Client: The site on my target, a YlbF family regulator from a Syntrophomonadaceae bacterium, is a helical surface where greasy side chains lie among charged and polar ones. How does an antibody Fv cover the former while satisfying the latter?

The target is: MSTNPYDNAHELSRSILQSEIFNNYLQTKKELDRKPASRDKVLEFRNRQMVVNRAHVTGEEVPADFIRQLSLDFAKLNQEKDIAAFFNAEAEFINMFNDIQEIIRQSIDKVLSE

The starting Fv is: VH: QVQLQESGPGLVAPSQSLSITCTVSGFSLALNDVNWVRQPPGKGLEWLGMIYFFGITEYNSALKSRLSISKDNSKSQVFLKMNSLHTDDTARYYCARLPFGGLDYWGQGTTVTVSS VL: DIVLTQSPASLSASVGETVTITCRASGNINNELAWYQQKQGKSPQLLVYYANKLEDGVPSRFSGSGSGTQYSLKINSLQPDDFGSYYCQHQYSSPTFGGGTKLEIK

Predicted complex (target, then binder):
């Protein structure tokens, strides 16, 4: 294995792309894409989520009713099996990715903090 | 095997701050809202606030100035902080999950007594 | 904020009876109402959500009904295990709980 961190980053990327977690995520996305009505619900939800995320970052206020409705709609979407499978697979992938980043961060922090 | 477990200080002096940790397992904080509820001895349930799965918080308006809720998705932990404690804040504190329409799983609760 | 008023505040009933607990909202809550049971010394347990949907594992002798500002929890054929406190809660705006109903057997 190379001591070059850039070469190892490419190997890590291949490992992530070959993982069961990532491939399950891809598979759930393919299944969702085969159902335009379900896919469109997810896209519409994501657009509203983007509005809320932007307002939060910029400090703009969003009506409380809009925020509550967004949460309720997410719960309703998760009642559909294909949508729930997609969101669960996505969350699992994001968690794995964050775990990998934390491994790197902890190794560096340990050295710097003594 | 959805579980929530509260961990808090037990006894706290008036005017100090309360910190409670809710540790969850069997579900993702990235996909689920979590609420905080308290119950004074012999009294009813009082909603304190919540953190939405996407990270936005909402608080009981009467307590908003003293409350802070945050979370760490990677550690599966939700945090409640309450400042400027009074003896009236003596209660059992619960965290609970909100997937659709109701709080379906509750922790066992942790009792906090505010006393000198 | 929407206020939930539960009635009665306390209720005594015999095993086998049917009881109804009511929850009145100060404004329309569009069926976004849940019912909880809390036994002495235990955490609350969800019984009904979205006004009339029974949570998995809850006996069918429990049922919820209502709309708008008026909601009810009905318990058919009371069992000894049913005594305790019952709370309604809405999710329509800032969530609030009703004041509770203590159900005592006998």

Consultant: Every structure and binding effect discussed here is predicted, and none is measured. Numbering runs sequentially along each chain, not by an antibody scheme, and binder residues are called heavy or light. At the start, heavy-chain loops cover target Ile67, Leu70, Phe74 and Phe87, while heavy Glu58, light Ser93 and light Ser94 make polar contacts with target Arg68. Each round is compared with the incumbent, the best design so far.

Client: What does heavy F54T do?

Consultant: Heavy Phe54, in CDR-H2, rests against target Ile67, Leu70 and Ser71. The edit underperforms in silico. Threonine keeps no stable contact, probably because it lacks the ring's reach.

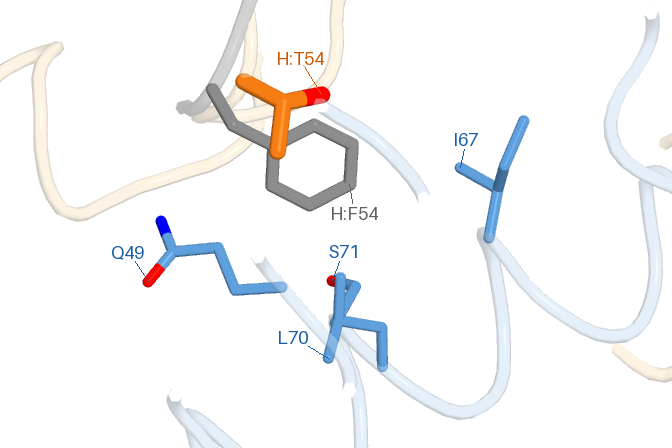
Heavy F54T, with the old side chain gray, the new one orange, and target Gln49, Ile67, Leu70 and Ser71 blue. Throughout, dashed lines are the polar contacts of just the one model drawn; some don't hold up in repeat predictions, and the text doesn't count them.

Client: And heavy L31W, in CDR-H1?

Consultant: The leucine nestles among target Phe74, Phe87, Asn88 and Ala91. This variant underperforms badly in silico. No reliable binding pose emerges, so it is only an inference that the indole is too bulky.

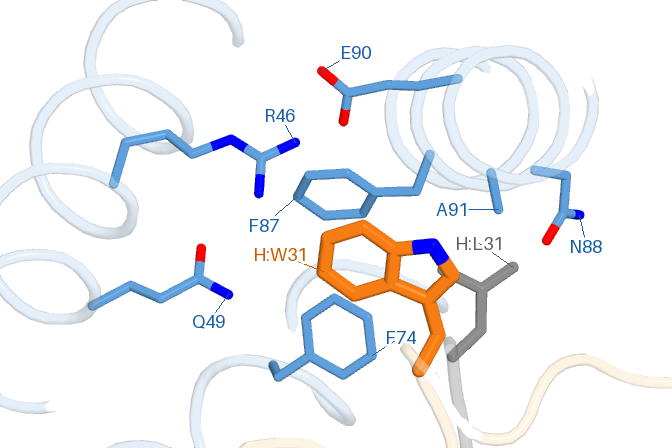
Heavy L31W near target Phe74, Phe87, Asn88 and Ala91.

Client: What about heavy I56P?

Consultant: This CDR-H2 isoleucine touches target Ile67. Proline outperforms it in silico and enters the incumbent. It touches the same residue, so contacts don't explain the gain; its restricted backbone may steady the loop.

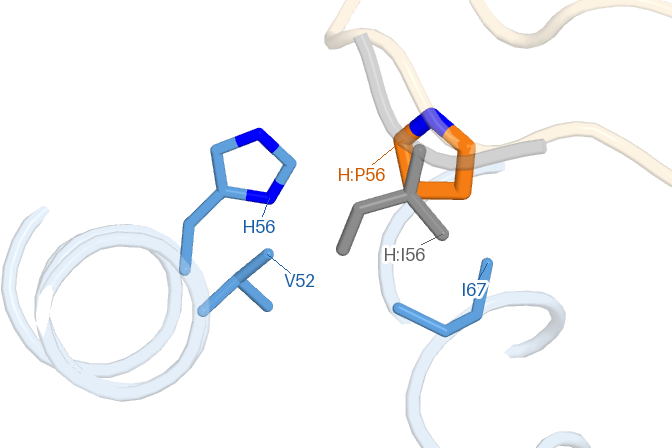
Heavy I56P beside target Val52, His56 and Ile67.

Client: How does heavy D33Y fare?

Consultant: Heavy Asp33, in CDR-H1, hydrogen-bonds to target Ser71. In silico, tyrosine underperforms by a wide margin. The complex cannot be modelled with confidence; plausibly a large ring cannot fit where a short polar group meets the serine.

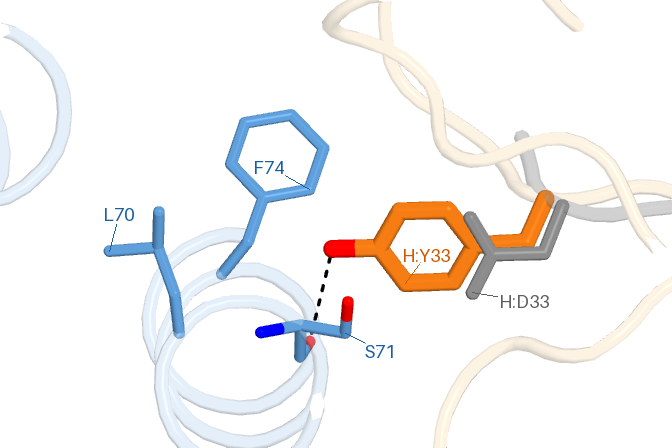
Heavy D33Y with target Leu70, Ser71 and Phe74.

Client: Heavy Ser28, in the same loop, only grazes target Ala91. What happens with S28L?

Consultant: It comes out about level in silico and is not kept. Leucine does settle against target Ala91, but that extra nonpolar contact apparently adds little.

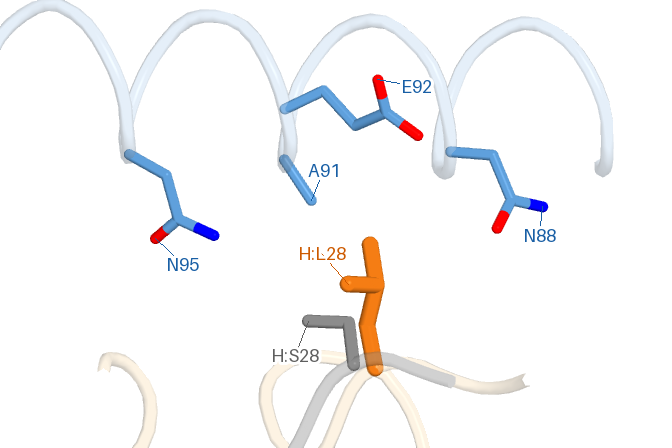
Heavy S28L near target Asn88, Ala91, Glu92 and Asn95.

Client: And heavy S28K/A30L together?

Consultant: The serine skims target Ala91, and heavy Ala30 has no lasting contact. The pair outperforms the incumbent in silico and is carried forward. Heavy Lys28 forms a salt bridge with target Glu92, hydrogen-bonds to Asn88 and lies along Ala91 and Glu92. Heavy Leu30 covers target Ala91 and Ile94. Charge pairing and nonpolar burial could both help, and neither edit can take sole credit.

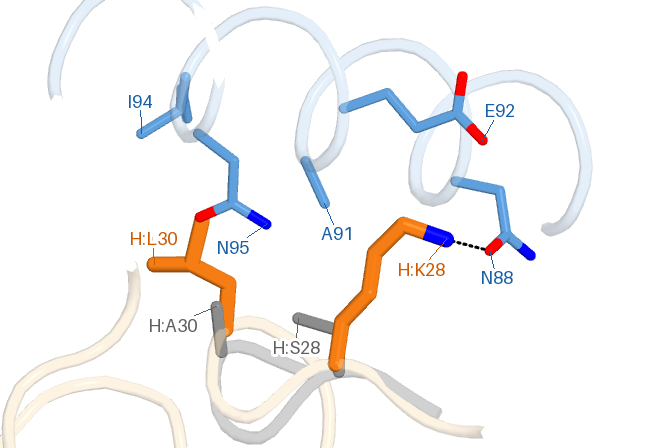
Heavy S28K/A30L with target Asn88, Ala91, Glu92 and Ile94.

Client: What comes of heavy P99A, in CDR-H3?

Consultant: The proline just brushes target Ala75. The result is essentially unchanged in silico, so the incumbent stays. Alanine makes no persistent contact, suggesting that the light touch matters little.

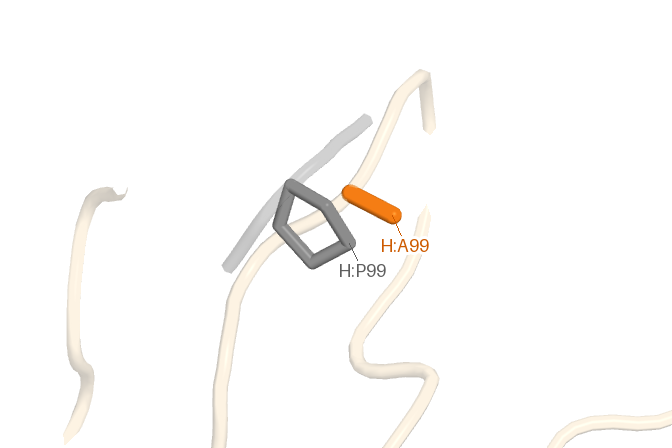
Heavy P99A, with no target residue near enough to draw.

Client: Suppose heavy D33Y is made on the present incumbent?

Consultant: The aspartate's partner is still target Ser71. Once more the edit underperforms severely in silico, with no trustworthy pose. The edits adopted in between apparently do nothing to accommodate tyrosine.

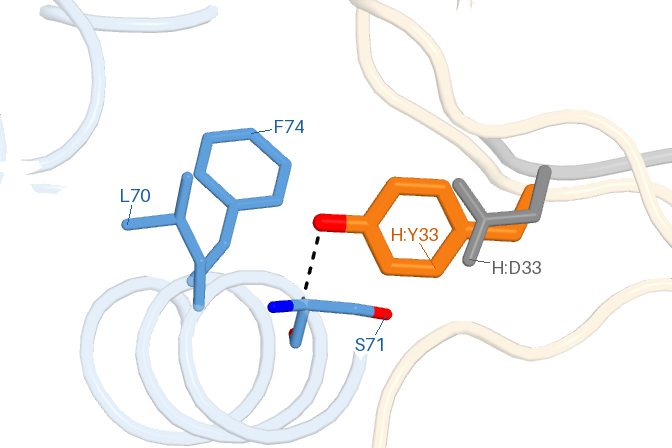
Heavy D33Y beside target Leu70, Ser71 and Phe74.

Client: What about heavy F54W/F100W?

Consultant: Heavy Phe54 now contacts target Val52, Ile67, Leu70 and Ser71, while heavy Phe100, in CDR-H3, lies against target Ala75 and Lys76. The pair greatly underperforms in silico. Heavy Trp100 keeps those partners, heavy Trp54 loses target Val52, and light Ser93 gains a backbone hydrogen bond to target Arg68. Larger rings may fit poorly, but this round cannot say which is responsible.

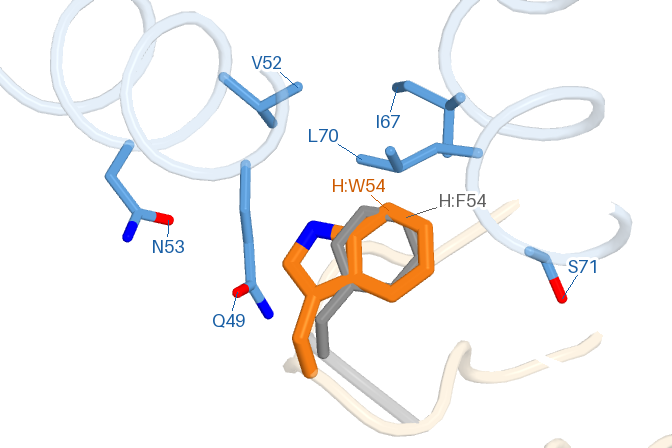
Heavy F54W among target Val52, Ile67, Leu70 and Ser71.

Client: And heavy F54E?

Consultant: That replaces the ring spanning target Val52, Ile67, Leu70 and Ser71. It underperforms sharply in silico. Glutamate retains only target Leu70, although heavy Pro56 picks up target Val52 and heavy Ser74 hydrogen-bonds to target Asp99. A carboxylate likely pays dearly for shedding water on this mostly nonpolar patch.

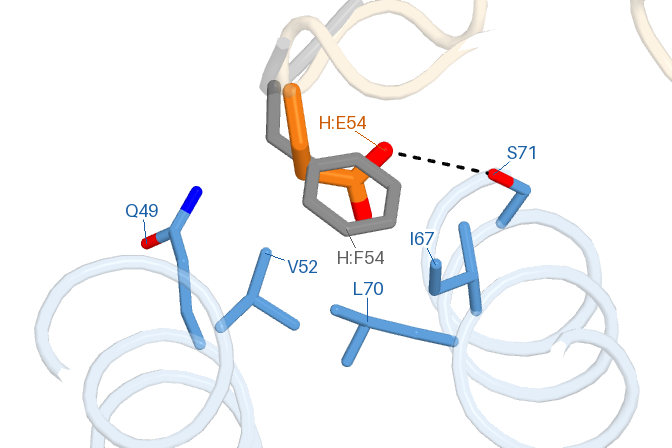
Heavy F54E with target Gln49, Val52, Ile67, Leu70 and Ser71.

Client: Heavy Leu31 still meets target Phe74, Phe87, Asn88 and Ala91. What does L31A do?

Consultant: In silico it underperforms by a long way. Alanine reaches only target Phe74, and heavy Lys28 loses its hydrogen bond to target Asn88. Taken with the tryptophan result, this suggests a niche sized for a medium hydrophobic side chain.

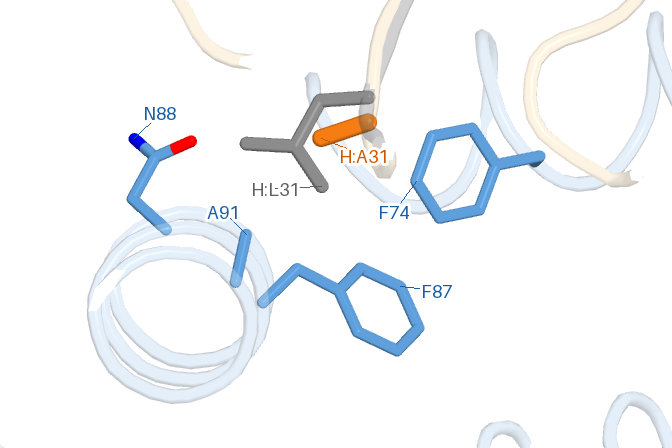
Heavy L31A among target Phe74, Phe87, Asn88 and Ala91.

Client: How does heavy F54W do alone?

Consultant: It starts from the same phenylalanine contacts, target Val52, Ile67, Leu70 and Ser71, and strongly underperforms in silico. Tryptophan misses Val52 and heavy Pro56 leaves target Ile67, though light Ser93 again bonds to target Arg68. The indole may disturb the loop's seating. This edit suffices for a large loss, leaving the effect of heavy F100W unknown.

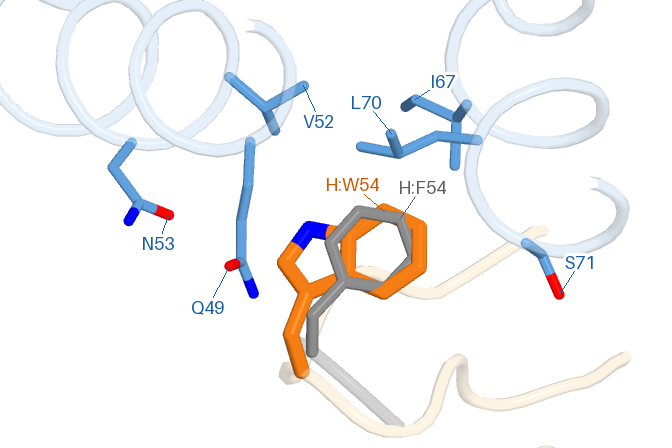
Heavy F54W near target Gln49, Val52, Asn53, Ile67 and Leu70.

Client: What of heavy L30I/F54I?

Consultant: Heavy Leu30 covers target Ala91 and Ile94, and heavy Phe54 holds its patch around target Ile67 and Leu70. The combination underperforms in silico. Heavy Ile30 keeps only target Ala91, while heavy Ile54 meets target Gln49, Val52 and Leu70 but gives up Ile67 and Ser71. Its neighbours add contacts, yet heavy Lys28 loses its bond to target Asn88. Isoleucine's branching near the backbone may suit either position poorly; the effects cannot be separated.

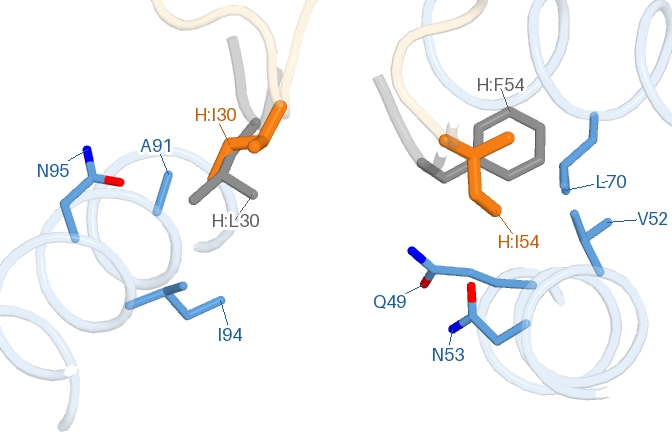
Heavy L30I/F54I with target Gln49, Val52, Leu70, Ala91 and Ile94.

Client: And heavy Y52L, in CDR-H2?

Consultant: The tyrosine lies across target Ile67, Arg68 and Ser71. Leucine underperforms it in silico, retaining only Ile67. Heavy Phe54 trades target Ile67 and Ser71 for Gln49, and heavy Pro56 trades target Ile67 for Val52, so the tyrosine probably helps position its neighbours.

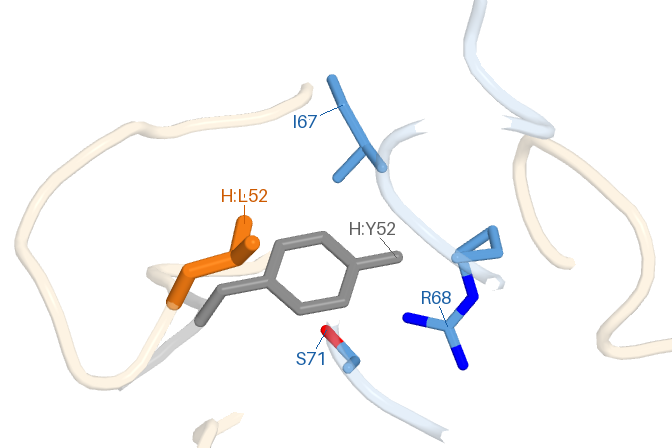
Heavy Y52L beside target Ile67, Arg68 and Ser71.

Client: What does heavy G101V bring?

Consultant: This CDR-H3 glycine has no consistent contact with the target. Valine outperforms it in silico and joins the incumbent. It only grazes target Leu72, which hardly explains the gain; replacing a flexible glycine might limit the loop's motion.

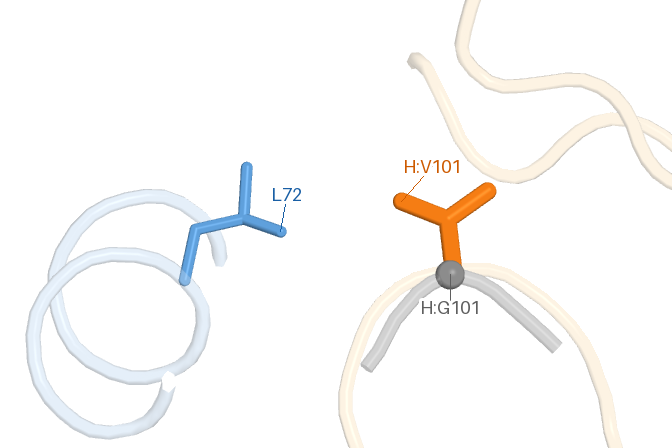
Heavy G101V near target Leu72.

Client: Heavy Pro56 leans on target Ile67. How about P56L?

Consultant: That underperforms in silico, so proline stays. Leucine reaches target Val52 and His56 as well as Ile67, and heavy Ser74 hydrogen-bonds to target Asp99, so lost contacts are not the explanation. Proline's advantage over both isoleucine and leucine may lie in backbone shape.

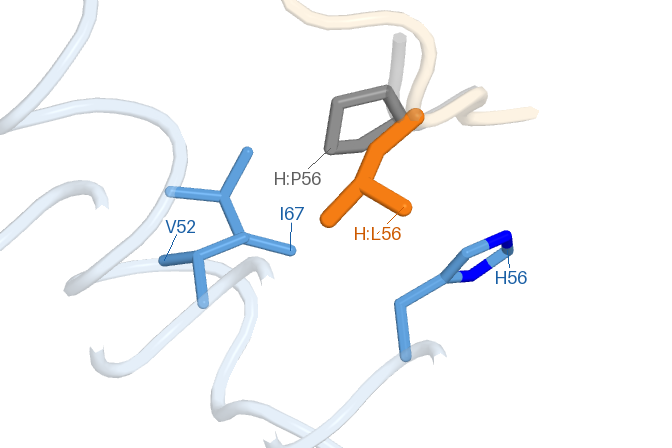
Heavy P56L with target Val52, His56 and Ile67.

Client: And heavy F54K?

Consultant: The phenylalanine still covers target Val52, Ile67, Leu70 and Ser71. In silico, lysine underperforms. It touches only target Gln49, while heavy Phe53 gains target Ser71 and heavy Pro56 gains target Val52. A flexible, charged chain presumably cannot cover this patch as a flat ring does.

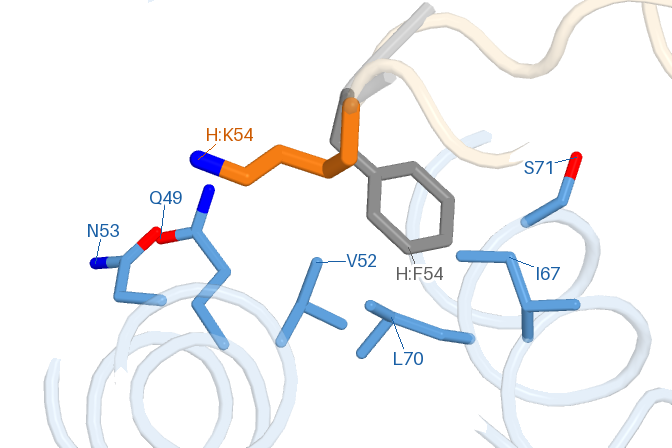
Heavy F54K near target Gln49, Val52, Ile67, Leu70 and Ser71.

Client: Which design is best overall?

Consultant: The one carrying heavy S28K/A30L/I56P/G101V, which far outperforms the start in silico and has a confidently predicted interface.

Its sequence is: VH: QVQLQESGPGLVAPSQSLSITCTVSGFKLLLNDVNWVRQPPGKGLEWLGMIYFFGPTEYNSALKSRLSISKDNSKSQVFLKMNSLHTDDTARYYCARLPFVGLDYWGQGTTVTVSS VL: DIVLTQSPASLSASVGETVTITCRASGNINNELAWYQQKQGKSPQLLVYYANKLEDGVPSRFSGSGSGTQYSLKINSLQPDDFGSYYCQHQYSSPTFGGGTKLEIK

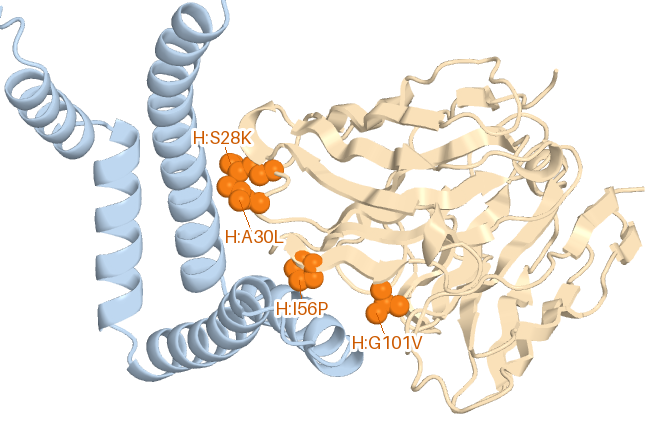
The whole final complex, with the target pale blue, the binder pale orange and side chains that differ from the start as orange spheres.

Client: So what does this target want from a binder?

Consultant: The predictions favor closely sized hydrophobic side chains at the core: heavy Leu31 against target Phe74 and Phe87, and heavy Phe54 across target Val52, Ile67 and Leu70, supported by aromatic heavy Tyr52. Heavy Phe53 covers target Phe45 and Phe74, and heavy Phe100 covers target Leu72, Ala75 and Lys76, though neither is tested alone.

Among polar contacts, they favor keeping short heavy Asp33 at target Ser71. The best model also pairs heavy Glu58, which is never varied, with target Arg68. Heavy Lys28 at target Glu92 and heavy Leu30 at target Ile94 are favored as a pair. Heavy Pro56 and Val101 are preferred too, possibly for loop shape.

For predicted binding, avoid tryptophan or alanine at heavy 31, tyrosine at heavy 33, leucine at heavy 52 or 56, and small, charged or oversized replacements at heavy 54. Added contacts alone do not make a better design here; the predictions favor side chains whose size and chemistry match the surface they meet.